# A nanobody against a bacterial translation initiation factor

The target is a translation initiation factor from the Bacteroidota/Chlorobiota group, possibly just one domain of the protein. The binding site is a surface of helices and neighboring loops that mixes charged, polar and hydrophobic side chains. The binder is a 123-residue nanobody.

Target sequence: MVSKSHLDAMVTLKVRFEKKGRRGKGVTVVSGFHHTREDLESLARKLKSTCGAGGTVKNETIEIQGDHREKVKALLADMGFNVGK

Starting nanobody: QVQLVETGGGLVQAGGSLRLSCVASGGTDLIFYMGWFRQAPGKERDFVAGILLDTGFAYYQDSVKGRFTISRDNAKNTVYLQMNSLKPEDTAVYYCKAIAPDEDDPRIVSPVWGRGTLVTVSS

Predicted structure:
Amino acid sequence: MVSKSHLDAMVTLKVRFEKKGRRGKGVTVVSGFHHTREDLESLARKLKSTCGAGGTVKNETIEIQGDHREKVKALLADMGFNVGK
Amino acid sequence: QVQLVETGGGLVQAGGSLRLSCVASGGTDLIFYMGWFRQAPGKERDFVAGILLDTGFAYYQDSVKGRFTISRDNAKNTVYLQMNSLKPEDTAVYYCKAIAPDEDDPRIVSPVWGRGTLVTVSS
């Protein structure tokens, strides 16, 4: 059996906004993944392209520059992921 | 423009297997996601399995994990759903879904659905 599936198979992803430093800017953070870095980088490229923004994969999360919570949630739901409230 | 055609549905006994195919045609170069959803009578359309076409990253609804496998053949613009150990509750119309960005504005993404293929699992 898959050893990490007890929490992390189709676990609910979380999408939040974190303010970063000064200028009132921030990042949209997607968390809840238990997949390889390569898989996350593929998904991150699609999220960045859809949001028209920069971003990176960091510590099993995806960060997208700016507040793109609604667009990110919508795309992830279209792809069949469970997305938390 | 993108069109999806599902095949492989049919009647099968519980415990049996089926392999569904979804062939994409039209402007397929931009498709980055393909997935399977299903709709049982009286229920909403539910996610089954998805795959990212560039890496082959696949993920599944918990109820099918270990029994179903999604795979891709990018040269044929095709994804498959291998369904093993089928149960009566797997009875549904299975729909293929693709997601591609717009050719002119990559921030616009549009899902496309196939017409579906019926899978009936008898006890």

Residues are numbered sequentially along each chain, without an antibody numbering scheme. All structures and binding outcomes here are computed predictions, and none has been measured in an assay. Each variant is built on, and compared with, the best design so far, called the incumbent. Substitutions are always in the binder.

## CDR3 and the flank of CDR2

Problem: How does P101F, in CDR3, compare with the starting design?

Solution: The variant is expected to be a stronger binder. Pro101 makes no lasting contact, whereas Phe101 rests against target Lys46 and Ser49. An aromatic ring can cover the hydrocarbon part of a lysine, which plausibly explains the gain. Elsewhere, binder Phe32 reaches target Leu75, binder Thr55 hydrogen-bonds to target Ser42, and binder Arg107 gains a backbone hydrogen bond with target Lys71. P101F is carried forward.

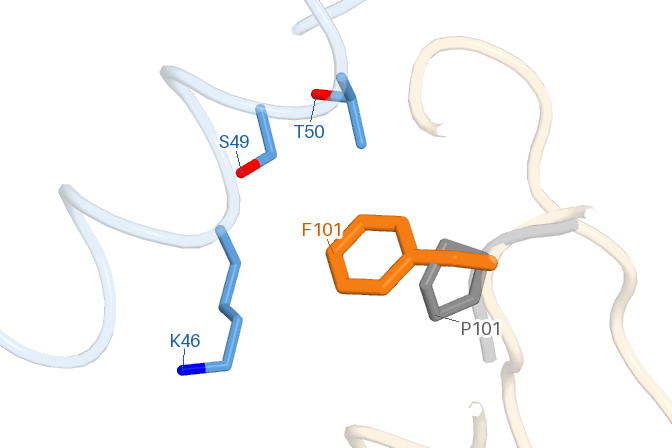
P101F beside target Lys46, Ser49 and Thr50, with the old side chain in gray, the new one in orange and target residues in blue. In every panel, a dashed line is a polar contact in that particular model; the text follows the consensus of the predictions, so the two can differ.

Problem: What does K97N do at the base of CDR3?

Solution: Predicted affinity is lower. Lys97 lies against target Asp78, forming a salt bridge with its side chain and a hydrogen bond to its backbone. The shorter, neutral asparagine keeps only the hydrogen bond, and binder Leu52 and Thr55 also lose contacts. The acidic Asp78 appears to favor a positive partner.

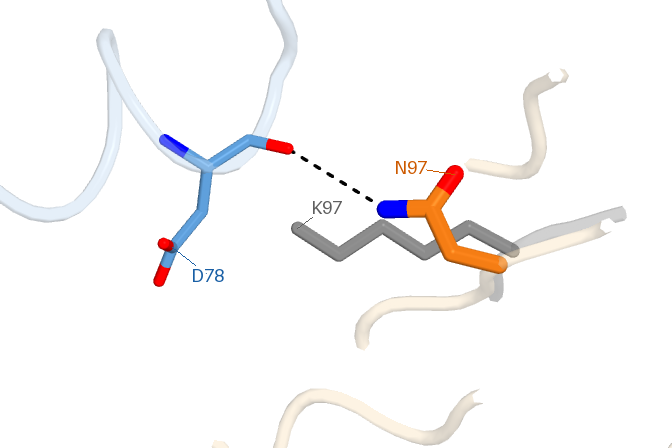
K97N with target Asp78.

Problem: Does A58H, in CDR2, make a difference?

Solution: Predicted affinity is essentially unchanged. Ala58 has no consistent partner, and the larger histidine reaches target His6. An added contact evidently need not bring added benefit. The incumbent keeps alanine.

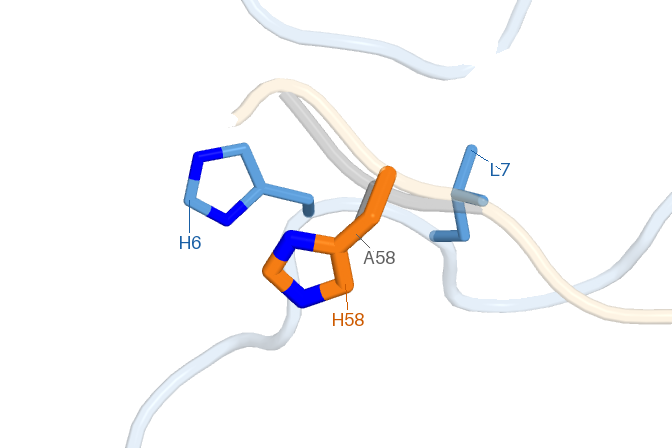
A58H near target His6 and Leu7.

## CDR2 and CDR3 along the target's helices

Problem: D54F puts an aromatic ring in place of an acid in CDR2. What follows?

Solution: The variant is predicted to bind far worse. Asp54 hydrogen-bonds to target Ser42 and forms salt bridges with Arg45 and Lys46. Phenylalanine only leans on Lys46, and the backbone hydrogen bond between binder Arg107 and target Lys71 disappears too. A ring beside Lys46 helps at position 101, but here it displaces a carboxylate that seems well matched to the basic patch.

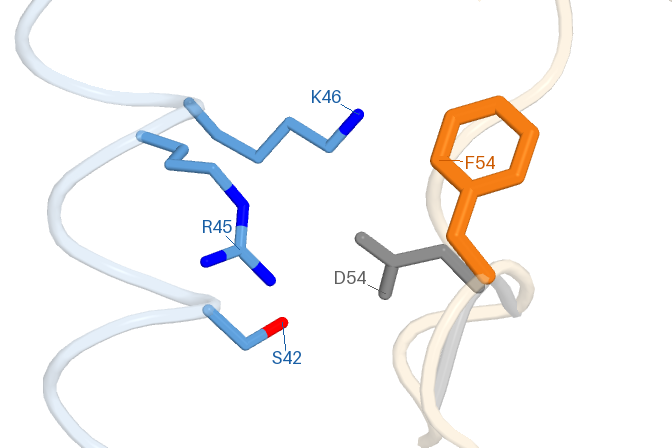
D54F with target Ser42, Arg45 and Lys46.

Problem: How does L52K/D54N/R107H/V109E, spanning CDR2 and CDR3, fare?

Solution: It is expected to be a much weaker binder. No reliable binding arrangement emerges, so the new contacts are unknown. In the incumbent, Leu52 touches target Ser42 and Leu43, Asp54 pairs with the basic patch, Arg107 meets Thr50, Gly52 and Lys71, and Val109 grazes Thr50 and Leu75. Removing the acid while adding a nearby lysine could be costly, but no single substitution can be blamed.

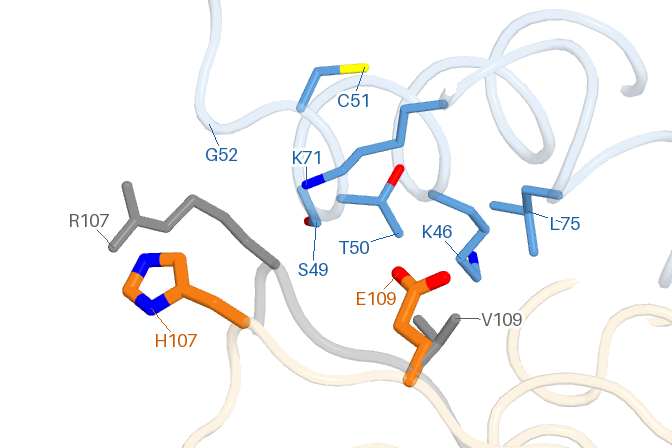
R107H/V109E, with the variant overlaid on the earlier design's pose, near target Lys46, Thr50, Gly52, Lys71 and Leu75.

Problem: What is the effect of L52Y/F57M/R107K/P111T on the same two loops?

Solution: Predicted affinity is lower. Tyr52 keeps target Ser42 but exchanges Leu43 for Met79, and Met57 keeps Asp39 but loses His35. Lys107 preserves the arginine's contacts and adds Cys51, while Thr111, like proline, only brushes Asp78. Binder Tyr59 and Gln61 gain contacts as Phe37 and Thr55 lose theirs. The fit seems to shift, though the responsible substitution is not isolated.

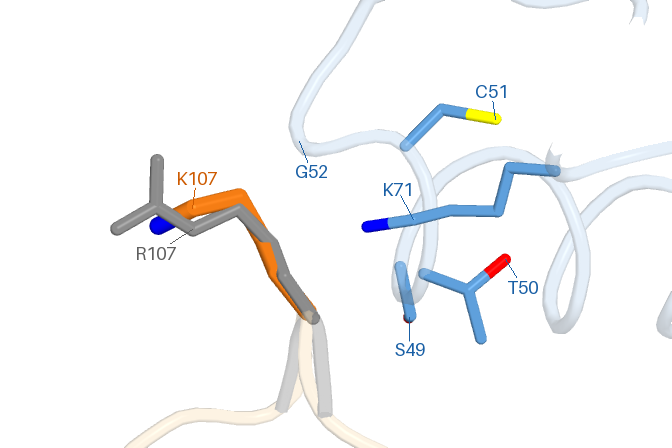
R107K near target Ser49, Thr50, Cys51, Gly52 and Lys71.

Problem: Does the conservative CDR3 substitution I99L matter?

Solution: The variant is predicted to bind about as well as the incumbent. Ile99 sits against target Leu75, Asp78 and Met79. Leucine loses Leu75, while binder Tyr59 gains side-chain contact with Met79. Either hydrophobic shape seems to serve, and isoleucine stays.

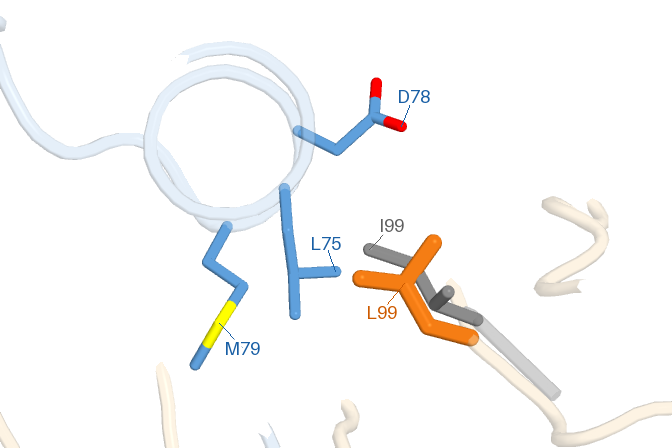
I99L with target Leu75, Asp78 and Met79.

Problem: What happens when F57D introduces an acid into CDR2?

Solution: Predicted affinity is much lower. Phe57 lies over target His35 and Asp39. Aspartate loses His35 and brings its negative charge close to that of Asp39, so repulsion is a likely cause. Binder Tyr59 picks up target Leu7, but Leu52 comes away from Ser42 and Leu43, and Thr55 loses its hydrogen bond.

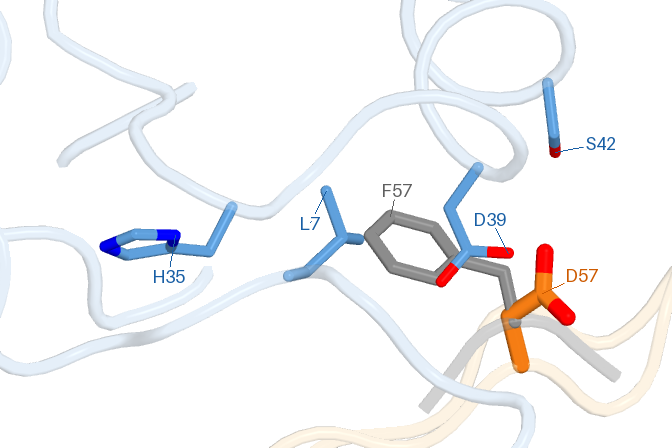
F57D among target Leu7, His35, Asp39 and Ser42.

Problem: D54H places a polar ring in CDR2. How does it compare?

Solution: It is expected to be a far weaker binder. Histidine hydrogen-bonds to target Lys46, but the salt bridges and the bond to Ser42 are gone, as is the backbone bond between binder Arg107 and target Lys71. Together with D54F, this suggests that position 54 needs the small, negative side chain, and that polarity alone is not enough.

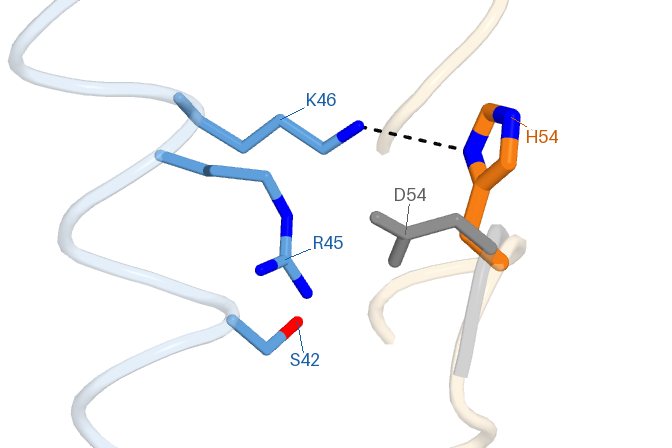
D54H with target Ser42, Arg45 and Lys46.

## Across the CDR loops

Problem: F32V/T55I/I99P/F101L alters every CDR. What is the outcome?

Solution: The variant is predicted to bind much worse, and its placement on the target is too uncertain to interpret. It gives up the rings of Phe32 and Phe101 beside target Lys46, the Thr55 hydrogen bond to Ser42, and the Ile99 side chain against Leu75, Asp78 and Met79. Reduced hydrophobic cover, or a CDR3 distorted by proline, could be responsible.

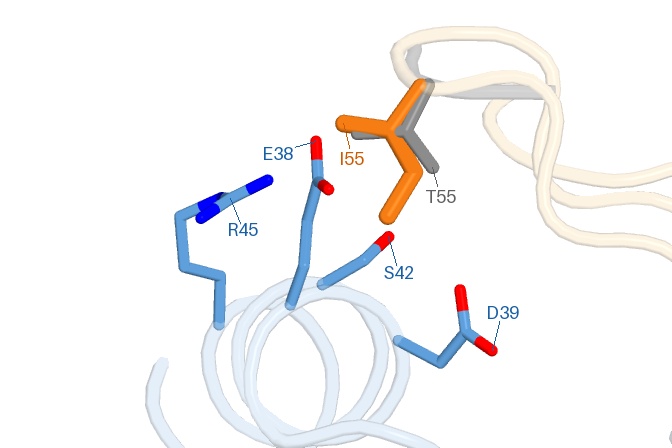
T55I, with the variant overlaid on the earlier design's pose, near target Glu38, Asp39, Ser42 and Arg45.

Problem: L30G/T55V/F57M/P111I also alters every CDR. How does it fare?

Solution: Predicted affinity is higher. Position 30 has no stable contact before or after. Val55 stays against target Ser42 without threonine's hydrogen bond, so that bond appears dispensable. Met57 covers His35 and Asp39 as phenylalanine does, and Ile111 settles against Asp78, which proline only skims. That closer fit may help, but the credit belongs to the set. These substitutions all join P101F in the new incumbent.

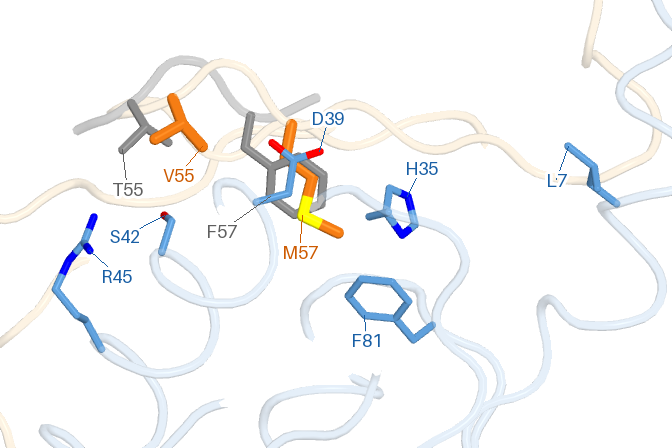
F57M/T55V near target Leu7, His35, Asp39, Ser42, Arg45 and Phe81.

Problem: What does L52F/V55I/I99L/P106S do across CDR2 and CDR3?

Solution: It is expected to be a weaker binder. Leu52 now touches target Ser42, Leu43 and Met79; phenylalanine drops Ser42 and adds Leu7 and Lys46. Ile55 keeps Ser42, Leu99 loses Leu75, and Ser106 hydrogen-bonds to the backbone of Ser49, which proline scarcely reaches. Binder Phe32, Phe47 and Lys97 gain contacts, while Met57 loses target His35. With so much gained, the contacts do not readily explain the decline.

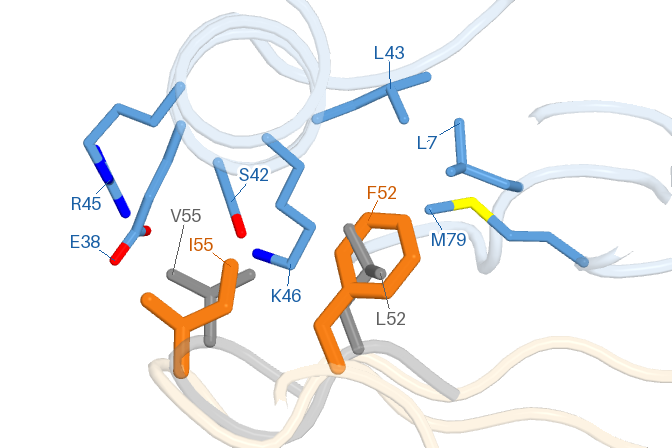
L52F/V55I near target Leu7, Ser42, Leu43, Lys46 and Met79.

Problem: How does L52S/Y59H/P106T/I111V, in the same loops, compare?

Solution: The variant is predicted to bind worse. Ser52 holds none of leucine's contacts, and Val111 only grazes target Asp78, although binder Lys97 moves snugly against it. His59 preserves tyrosine's hydrogen bond to the Met79 backbone and its contact with Phe81. Thr106 adds a hydrogen bond to the Ser49 backbone. Lost hydrophobic contact at positions 52 and 111 is a plausible but unisolated cause.

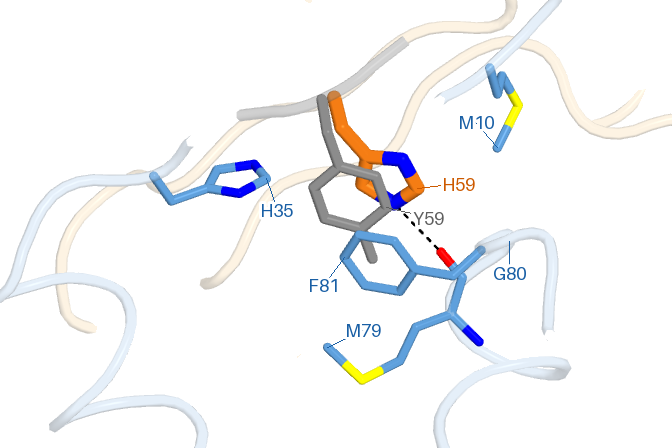
Y59H near target Met10, His35, Met79, Gly80 and Phe81.

## Around target Asp78, Met79 and His35

Problem: What does K97N do in the current incumbent?

Solution: Predicted affinity is lower here too. Asparagine hardly reaches target Asp78, losing both the salt bridge and the backbone hydrogen bond, and binder Leu52 slips off target Ser42. The salt bridge is lost in both backgrounds, which strengthens the case for the charge pair.

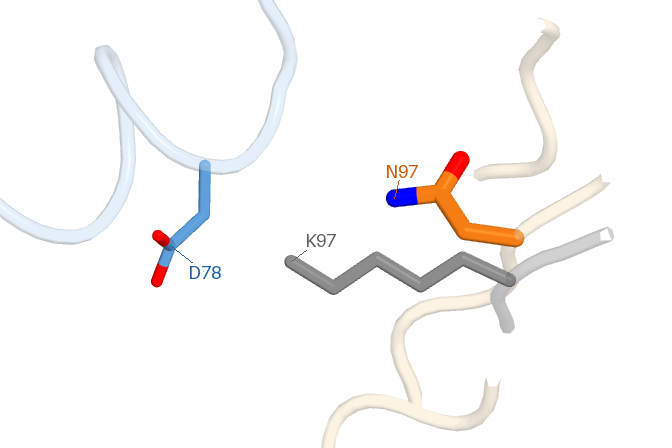
K97N beside target Asp78 in the current background.

Problem: A58D places an acid in CDR2. What follows?

Solution: The variant is expected to bind about equally well. Alanine and aspartate both make only glancing contact with target His35. Unlike its neighbor at 57, position 58 seems peripheral enough to accept a negative charge. Alanine is retained.

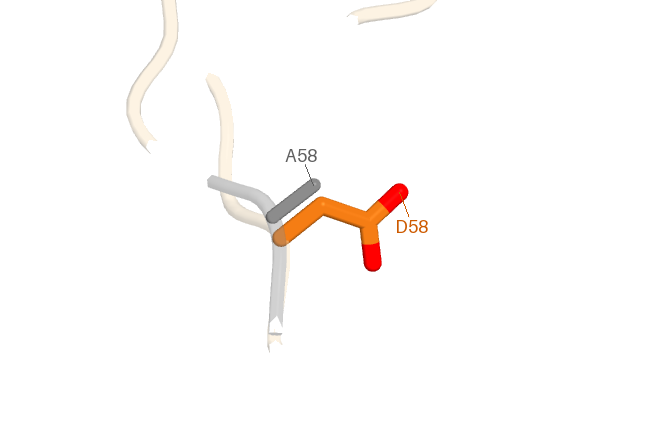
A58D, with no target residue close enough to be drawn.

Problem: What is the effect of Y33M/L52Y/D54T/M57F, in CDR1 and CDR2?

Solution: Predicted affinity is far lower, and the model finds no dependable way to seat the variant. Methionine cannot make the hydrogen bond from Tyr33 to the backbone of target Met79, and threonine lacks the charge of Asp54. Position 52 grows bulkier, while 57 returns to its original residue. The result fits the single substitutions at 54, though the other changes may contribute.

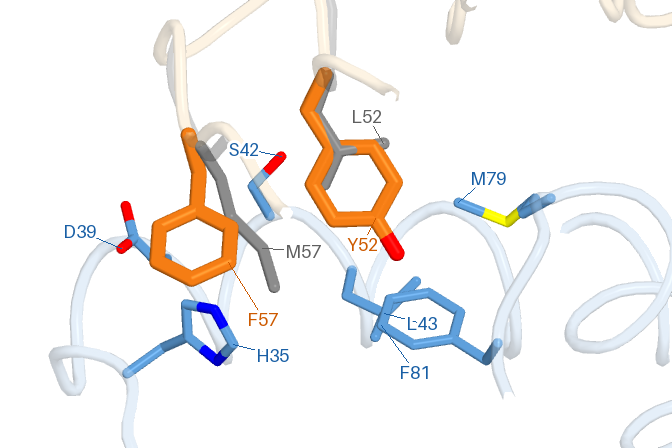
L52Y/M57F, with the variant overlaid on the earlier design's pose, near target His35, Asp39, Ser42, Leu43, Met79 and Phe81.

## What the target wants from a binder

The best design overall carries L30G/T55V/F57M/P101F/P111I. It is expected to be a much stronger binder than the starting nanobody, and its interface is modelled with confidence.

Final nanobody: QVQLVETGGGLVQAGGSLRLSCVASGGTDGIFYMGWFRQAPGKERDFVAGILLDVGMAYYQDSVKGRFTISRDNAKNTVYLQMNSLKPEDTAVYYCKAIAFDEDDPRIVSIVWGRGTLVTVSS

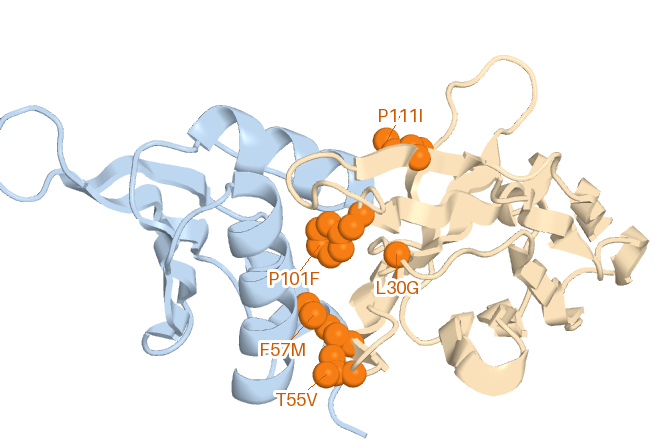
The final complex, with the target in pale blue, the binder in pale orange and side chains that differ from the start as orange spheres.

The predictions most clearly favor matched charges, with binder Asp54 facing target Arg45 and Lys46, and binder Lys97 facing target Asp78. They also favor phenylalanine at binder position 101, against target Lys46 and Ser49. Position 57 suits an uncharged, hydrophobic side chain such as methionine or phenylalanine over target His35 and Asp39. Position 99 accepts isoleucine or leucine near target Met79, and position 58 tolerates each replacement tried.

Evidence from combined substitutions is less direct. It favors keeping binder Leu52 against target Leu43 and Met79, and is consistent with valine at 55 and isoleucine at 111. Binder Tyr33 and Tyr59 hydrogen-bond to the target's Met79 backbone, Phe32 covers target Lys46 and Leu75, and Arg107 engages target Thr50 and Lys71, but none is varied alone. Framework Lys65 forms a salt bridge with target Asp8 in the final model, and its contribution is untested.

The predictions argue against removing the charge at binder position 54 or 97, and against placing an acid at 57 beside target Asp39. They also caution against judging a design by added contacts alone, since several variants gain them without any rise in predicted affinity.